# Side-chain substitutions in a minibinder against a Blumeria esterase-domain protein

The target was an SGNH hydrolase-type esterase domain-containing protein from Blumeria.

Target sequence: MSPATVNSEVTHLPKIINILCFGDSLTEGFTSTKVPDHPYATSLQAVLAKRLASHVVSVQVQGLGGDKVTGNFLMRMKALCESACSVDFAVILGGTNDLISNQQTRDIWPVLKNVWEIPLACSSTVLALTIPECGLATPQVNAEREALNSLIRNHHSENFHVFDLSEAMPYWEIPTDQRRLLWADTIHFSEKGYDLVGAMIADQLASIIEALPNSTEIKEDYEKVEL

Starting minibinder: MTEAEKKQAAFYVELLQQYLREEAELLDLSYDDVVKEVVARFKEYLGEDFDLGQFEPEDYNSAEEIIEVFLAHPDVGEKFMSFLTR

Folding the sequences together gives this model.
Amino acid sequence: MSPATVNSEVTHLPKIINILCFGDSLTEGFTSTKVPDHPYATSLQAVLAKRLASHVVSVQVQGLGGDKVTGNFLMRMKALCESACSVDFAVILGGTNDLISNQQTRDIWPVLKNVWEIPLACSSTVLALTIPECGLATPQVNAEREALNSLIRNHHSENFHVFDLSEAMPYWEIPTDQRRLLWADTIHFSEKGYDLVGAMIADQLASIIEALPNSTEIKEDYEKVEL
Amino acid sequence: MTEAEKKQAAFYVELLQQYLREEAELLDLSYDDVVKEVVARFKEYLGEDFDLGQFEPEDYNSAEEIIEVFLAHPDVGEKFMSFLTR
Repeated sequence: MSPATVNSEVTHLPKIINILCFGDSLTEGFTSTKVPDHPYATSLQAVLAKRLASHVVSVQVQGLGGDKVTGNFLMRMKALCESACSVDFAVILGGTNDLISNQQTRDIWPVLKNVWEIPLACSSTVLALTIPECGLATPQVNAEREALNSLIRNHHSENFHVFDLSEAMPYWEIPTDQRRLLWADTIHFSEKGYDLVGAMIADQLASIIEALPNSTEIKEDYEKVEL
Repeated sequence: MTEAEKKQAAFYVELLQQYLREEAELLDLSYDDVVKEVVARFKEYLGEDFDLGQFEPEDYNSAEEIIEVFLAHPDVGEKFMSFLTR
């Protein structure tokens, strides 16, 4: 280590980043009943760990197929925070199943905000994902998805960030041959689709982490201790 | 049917029609083949304890026939959505 390094006993303990991936089947990683789930969390962990060589990246997958924001999200999130599991980042995706069940933005949005508040109150940083497009839609469903996504994009709170998954995975604009590569059915991503999503989320998390003052404060704290 | 039930049925009719069209495009299947595939998958999902009568892949060749089954069974729309969101 260089002469400007921190004390060796502290530097051999890598920082652990605990990431919760929470949602429905799009978090669970469903592609078909004939193969194991392929969550985006797998590529998220691999890409982020490579970007953050001084950290250990631990990912917990908490998807429940078919679940709705207005269904079990609140109960499930409360249970996770009560388990005393340390969560640094909560990546939260929900609303697809609500929308395709003819539910309205005005009924989903208040509940979704309450779901985010649970990990925020437990000192977690939230990364909220906008709701991706899917082929299981009507003009009404699409309008409600865009209304809800506008609310998500424009929401601002301390330790709250948005990744615009809807823009990043534009189901209707992607050429058909690429769509067939990235989606397994009209709702669910393929394994390649989930891997692409996970890599993009990893890049977003890396940017959030690199912008934190802790990297500067950590160096300053070690230098102060040496004094 | 109540006005609310009519609106919900109309929602599922439109959604199913769009679903079948897009699923055929995505899976690169003919319309007849996607209808049969969806019927087979839905019947597999429902299992032996839920009987839709004539919901056999060979017996249904159109979205209209599937929609008629949905309307004949009051909770079919909810079960179909559960199947799609699995």

All structures and binding outcomes described here came from computational prediction, not from measurement.

## 1. Met81→Gln

Met81→Gln, in the binder's fourth helix, was predicted to be very harmful. Methionine had rested against target Ile100, and the mutant could not be placed reliably on the target. A polar amide was probably a poor partner for that hydrocarbon side chain. The starting sequence remained the working design.

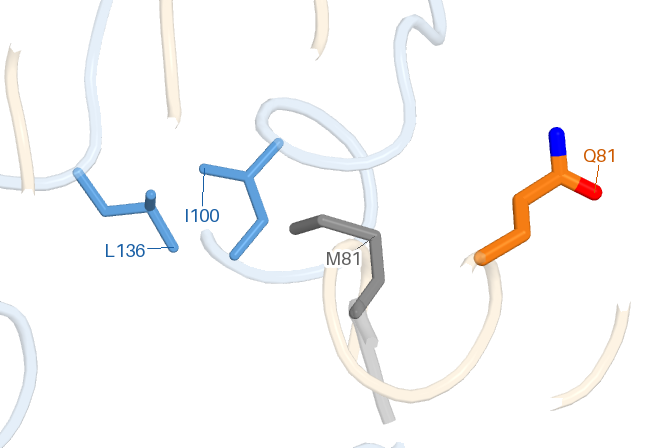
Met81→Gln is overlaid on the earlier pose near target Ile100 and Leu136, with the old side chain gray, the new one orange and target residues blue. Dashes in these pictures mark polar contacts in a single prediction; some don't hold up in repeat predictions, and the text doesn't count them.

## 2. Phe11→Tyr, Glu14→His, Leu15→Met, Leu27→Asp

These first-helix substitutions were together far inferior by the score and were discarded. Binder Phe11 had covered target Ile100, Ser101, Asn102 and Val141, while Glu14 and Leu15 shared target Thr138, and Leu27 only grazed target Ala184. No dependable binding mode emerged, and no single substitution could be blamed.

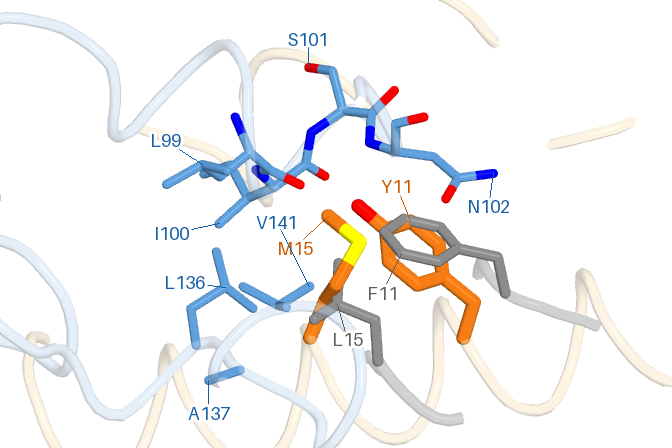
Phe11→Tyr and Leu15→Met are superimposed on the earlier pose beside target Ile100, Leu136 and Val141.

## 3. Phe11→Leu, Leu15→Val, Gln18→Asn, Leu26→Ala

This combination was predicted to be strongly harmful, and its position on the target was uncertain. Each substitution shrank a contacting side chain, including Gln18 against target Ala137 and Leu26 against target Arg179, Arg180, Trp183, Asp185 and Thr186. Lost packing along the first helix was a plausible collective cause.

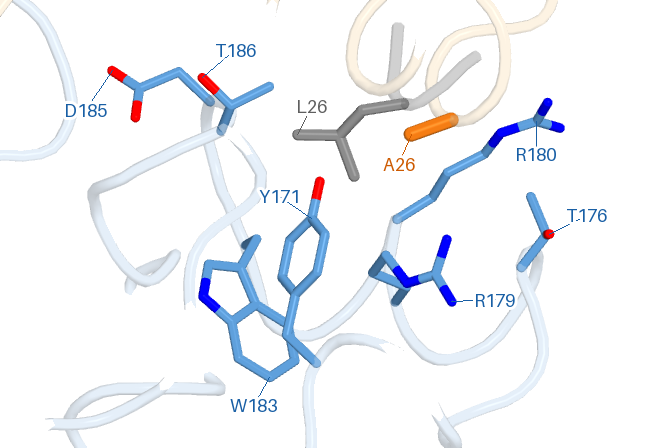
Leu26→Ala is shown in the earlier pose among target Arg179, Arg180 and Trp183.

## 4. Leu15→Phe

By the score, Leu15→Phe was far inferior to the working design. Leucine had lain along target Leu136, Ala137 and Thr138. The ring kept Leu136 and reached target Ile100 but left the other two, suggesting that shape mattered here as well as hydrophobicity.

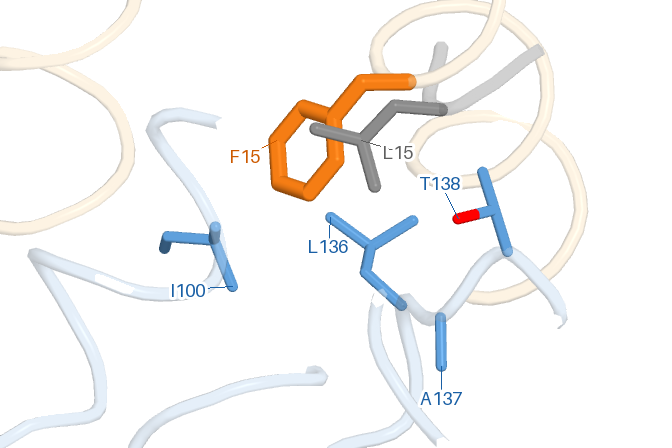
Leu15→Phe appears with target Ile100, Leu136, Ala137 and Thr138.

## 5. Glu22→Lys, Leu26→Arg, Leu27→Glu, Asp28→Tyr

The prediction for this mutant was very harmful, with no credible placement. Binder Glu22 had touched target Gly135, Trp172 and Thr186, and Asp28, in the loop after the first helix, had formed a salt bridge with target Arg180. Removing that bridge while adding positive charges near the target's arginines may have been costly, though the effects were not separated.

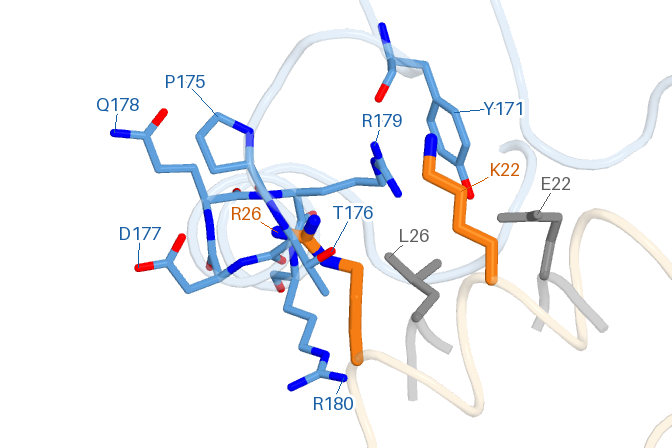
Leu26→Arg and Glu22→Lys are overlaid on the earlier pose near target Tyr171, Arg179 and Arg180.

## 6. Glu78→Asp

Glu78→Asp was superior by the score and entered the working design. This fourth-helix substitution kept the negative charge and shortened the side chain by one methylene. Neither residue touched the target consistently, so the contacts did not explain the gain.

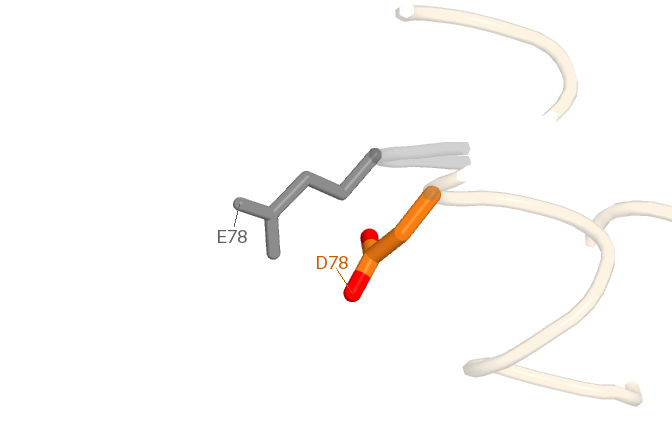
Glu78→Asp is shown with no target residue near enough to draw.

## 7. Arg86→Gln

Arg86→Gln was predicted to do considerable harm. The binder's terminal arginine had leaned on target Phe30, and the mutant had no well-defined binding mode. The shorter, neutral glutamine may have lacked the reach or charge that suits an aromatic neighbour.

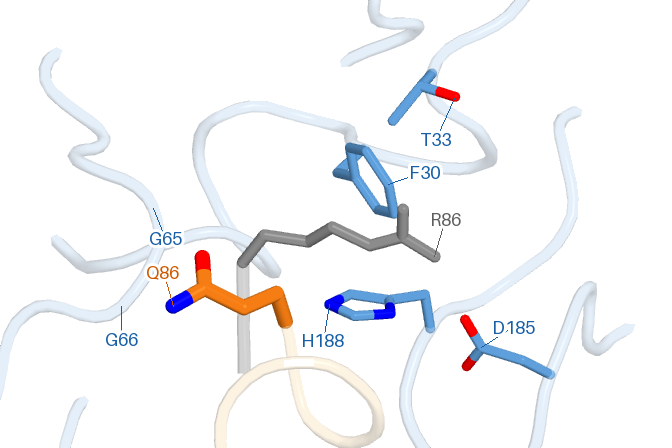
Arg86→Gln appears near target Phe30, Asp185 and His188.

## 8. Glu14→Gln, Glu22→Leu, Glu23→Gly, Glu25→Gly

Replacing these glutamates gave a mutant far inferior by the score, which could not be positioned with confidence. Binder Glu23 had hydrogen-bonded to target Thr186, including its backbone, and Glu25 to target Thr176. Glycine offers no side-chain bonds and tends to destabilize helices, but the other two substitutions could also have contributed.

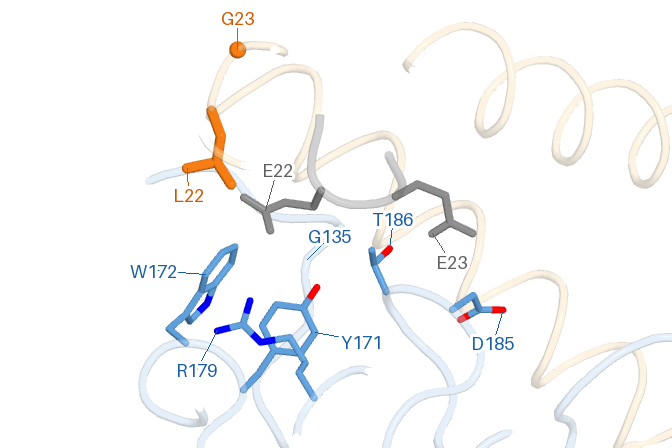
Glu22→Leu and Glu23→Gly are set on the earlier pose beside target Trp172, Asp185 and Thr186.

## 9. Gln8→Asp

Gln8→Asp, early in the first helix, was predicted to be highly harmful. Glutamine had hydrogen-bonded to target Asn102, whereas the shorter, charged aspartate found no lasting partner. The binder also shifted, breaking contacts from its Phe11 to target Gln140 and from its Glu25 to target Thr176.

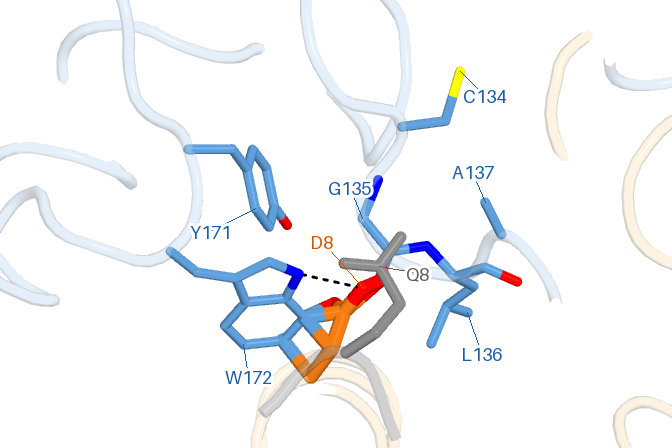
Gln8→Asp is shown with the old binder laid onto the new pose, near target Gly135, Leu136 and Trp172.

## 10. Phe11→Ser

The Phe11→Ser mutant was greatly inferior by the score. The ring had spanned target Ile100, Asn102, Gln140 and Val141, and without it no reliable complex was modelled. A small hydroxyl-bearing side chain presumably left this partly nonpolar patch uncovered.

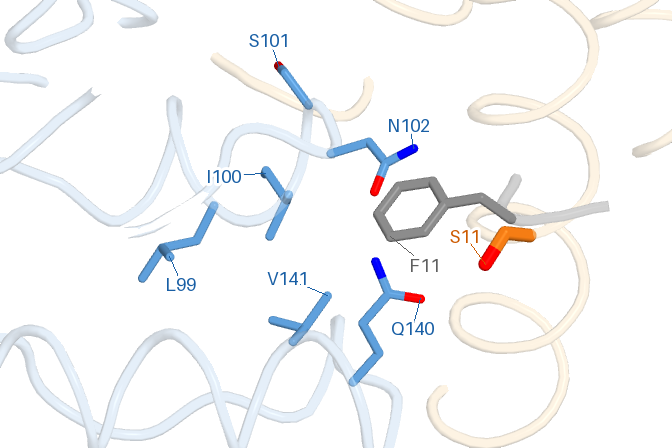
Phe11→Ser is superimposed on the earlier pose beside target Ile100, Gln140 and Val141.

## 11. Phe11→Asn

Phe11→Asn was predicted to be very harmful too, again leaving the placement unresolved. An amide could in principle pair with target Asn102 or Gln140. The two single mutants instead suggested that the position needed a broad nonpolar face against target Ile100 and Val141.

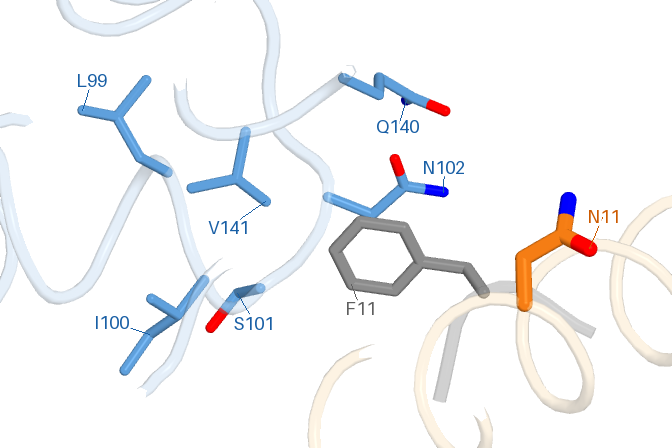
Phe11→Asn is overlaid on the earlier pose among target Ile100, Asn102 and Val141.

## 12. Tyr12→Phe

Tyr12→Phe proved far inferior by the score and yielded no trustworthy pose. The first-helix tyrosine had only brushed target Ile100 and Ser101, so its contacts did not account for so large a cost from losing one hydroxyl.

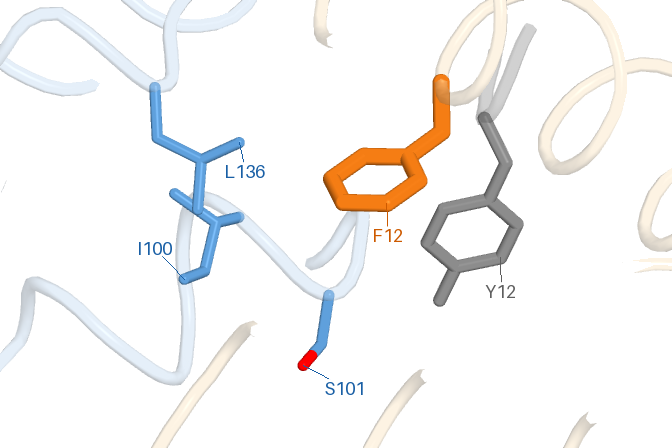
Tyr12→Phe is shown in the earlier pose near target Ile100 and Ser101.

## 13. Glu25→Arg

Glu25→Arg was predicted to be harmless but no real gain, and was not retained. Arginine exchanged a hydrogen bond to target Thr176 for packing and brought like charge near target Arg179, while the backbone bond to target Arg180 survived. Binder Glu22 gained a hydrogen bond to target Tyr171 as Glu23 lost one to target Thr186, so gains and losses may have cancelled.

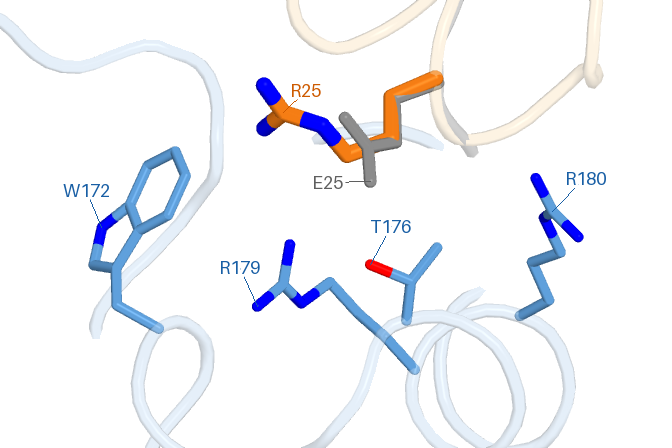
Glu25→Arg appears with target Thr176, Arg179 and Arg180.

## 14. Glu44→Lys

Glu44→Lys, in the second helix, was predicted to be helpful and joined Asp78 in the working design. Glutamate had skimmed target Thr33 and Lys34, and lysine made no persistent contact, so the benefit was probably indirect. Binder Tyr12 and Gln18 gained hydrogen bonds to the backbones of target Ser101 and Gly135, respectively. Meanwhile, Gln8 lost its bond to target Asn102, and Leu15 left target Ala137 and Thr138.

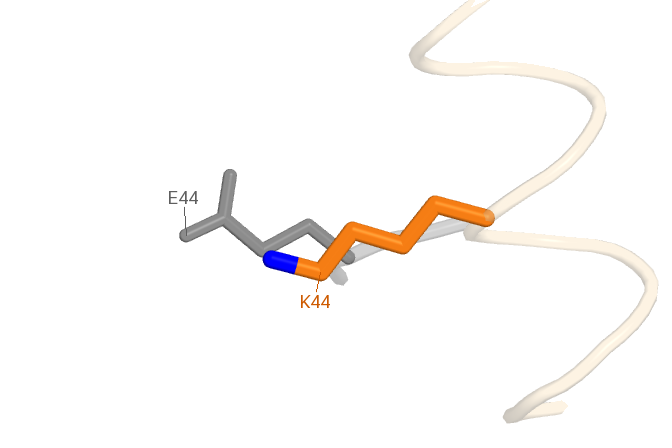
Glu44→Lys is shown with the old binder laid onto the new pose and no target residue within drawing range.

## 15. Phe11→Gln, Tyr12→Trp, Leu15→Asp, Leu26→Ile

This set was far inferior by the score, with no convincing bound arrangement. It removed Tyr12's hydrogen-bonding hydroxyl, reshaped Leu26, and put polar groups where Phe11 and Leu15 had met target Ile100. Burying an aspartate against target Ile100 and Leu136 would be unfavorable, although this was not tested alone.

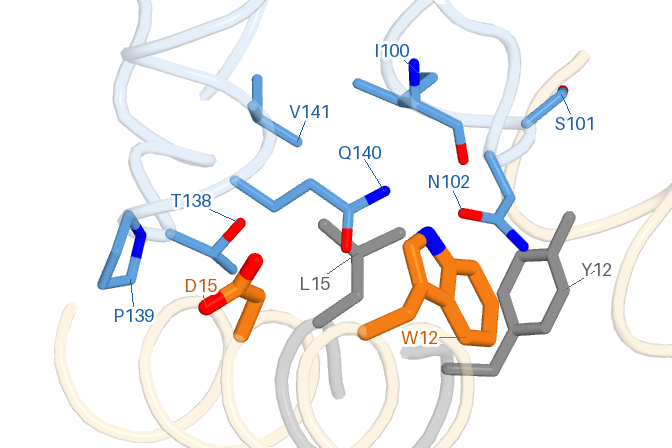
Tyr12→Trp and Leu15→Asp are overlaid on the earlier pose near target Ile100, Ser101 and Thr138.

## 16. Gln8→Asp, Tyr12→Phe, Glu14→Ala, Ala72→Gln

Together these substitutions were superior by the score, and all were carried forward. Binder Asp8 hydrogen-bonded to target Asn102, which Gln8 had by then only grazed. Phe12 gave up the bond to target Ser101 but still lay against it. Ala14 largely withdrew from target Thr138, which Gln18 now touched, and position 72, in the third helix, stayed clear of the target.

No one substitution could be credited. Gln8→Asp and Tyr12→Phe had each been predicted to be very harmful alone, so their effects apparently depended on the accompanying substitutions or on binder Lys44.

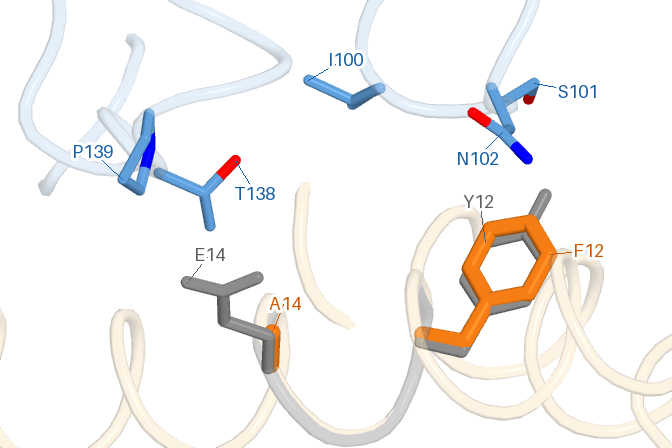
Tyr12→Phe and Glu14→Ala appear with target Ser101, Asn102 and Thr138.

## 17. Glu23→Tyr

A very harmful effect was predicted for Glu23→Tyr. Both side chains touched target Thr186, but binder Leu26 lost target Trp183, Asp28 lost its salt bridge to target Arg180, and Asp78 lost a hydrogen bond it had acquired to target Ser101. The bulky ring may have disturbed the fit more than new contacts, including a salt bridge from Glu22 to target Arg179, could repay.

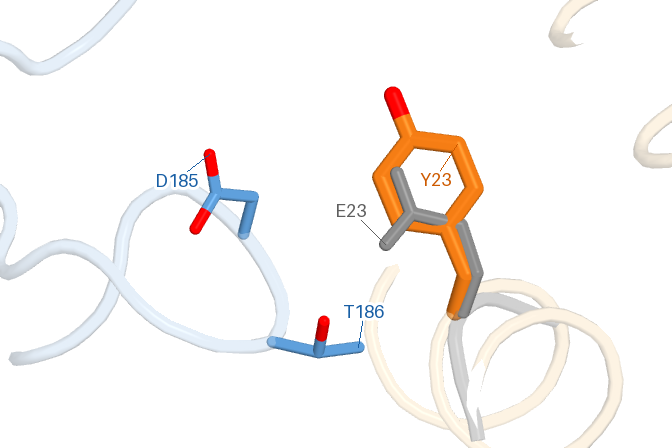
Glu23→Tyr is shown beside target Asp185 and Thr186.

## 18. Leu26→Gln

Leu26→Gln was far inferior by the score, and its binding mode was indeterminate. Leucine had nestled among target Arg179, Arg180, Trp183 and Asp185. Despite the surrounding charges, the site probably favored a nonpolar side chain against the tryptophan and the arginines' aliphatic stems.

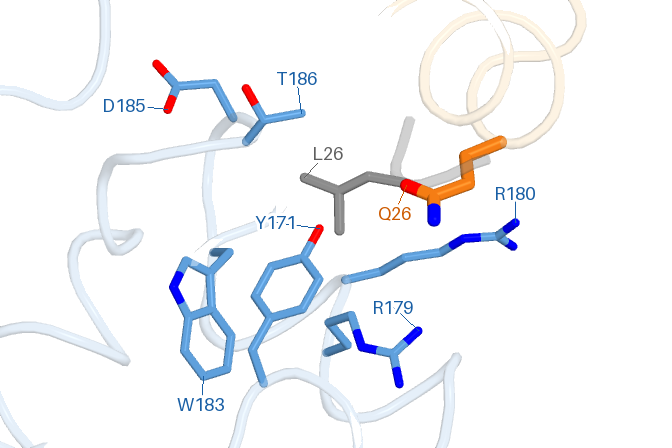
Leu26→Gln is superimposed on the earlier pose among target Arg179, Arg180 and Trp183.

## What the predictions favored

The best design was mutant 16, which carried Gln8→Asp, Tyr12→Phe, Glu14→Ala, Glu44→Lys, Ala72→Gln and Glu78→Asp. It was far superior to the start by the score, and its interface was modelled with confidence.

Final sequence: MTEAEKKDAAFFVALLQQYLREEAELLDLSYDDVVKEVVARFKKYLGEDFDLGQFEPEDYNSAEEIIEVFLQHPDVGDKFMSFLTR

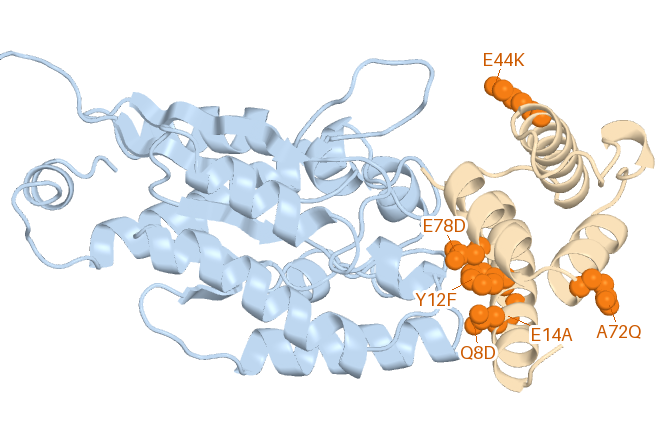
The final complex is shown with the target pale blue, the binder pale orange and the substituted side chains as orange spheres.

The predictions favored a first helix with nonpolar anchors: Phe11 against target Ile100 and Val141, Leu15 against target Ile100 and Leu136, and Leu26 between target Trp183 and the arginines. Aromatic rings at binder positions 12 and 19 lay against target Ser101 and Leu136, respectively.

Polar partners surrounded these anchors. Binder Asp8 bonded to target Asn102, Gln18 to the target Gly135 backbone, Glu22 to target Tyr171, and Asp78 to target Ser101. Target Arg180 engaged both Asp28 and the binder backbone at positions 25 and 26, where position 25 tolerated charge reversal.

The predictions disfavored small or polar replacements at binder position 11, phenylalanine at 15, tyrosine at 23, and glutamine at 26, 81 or 86. Aspartate at 8 and phenylalanine at 12 were favored only in the company of other substitutions.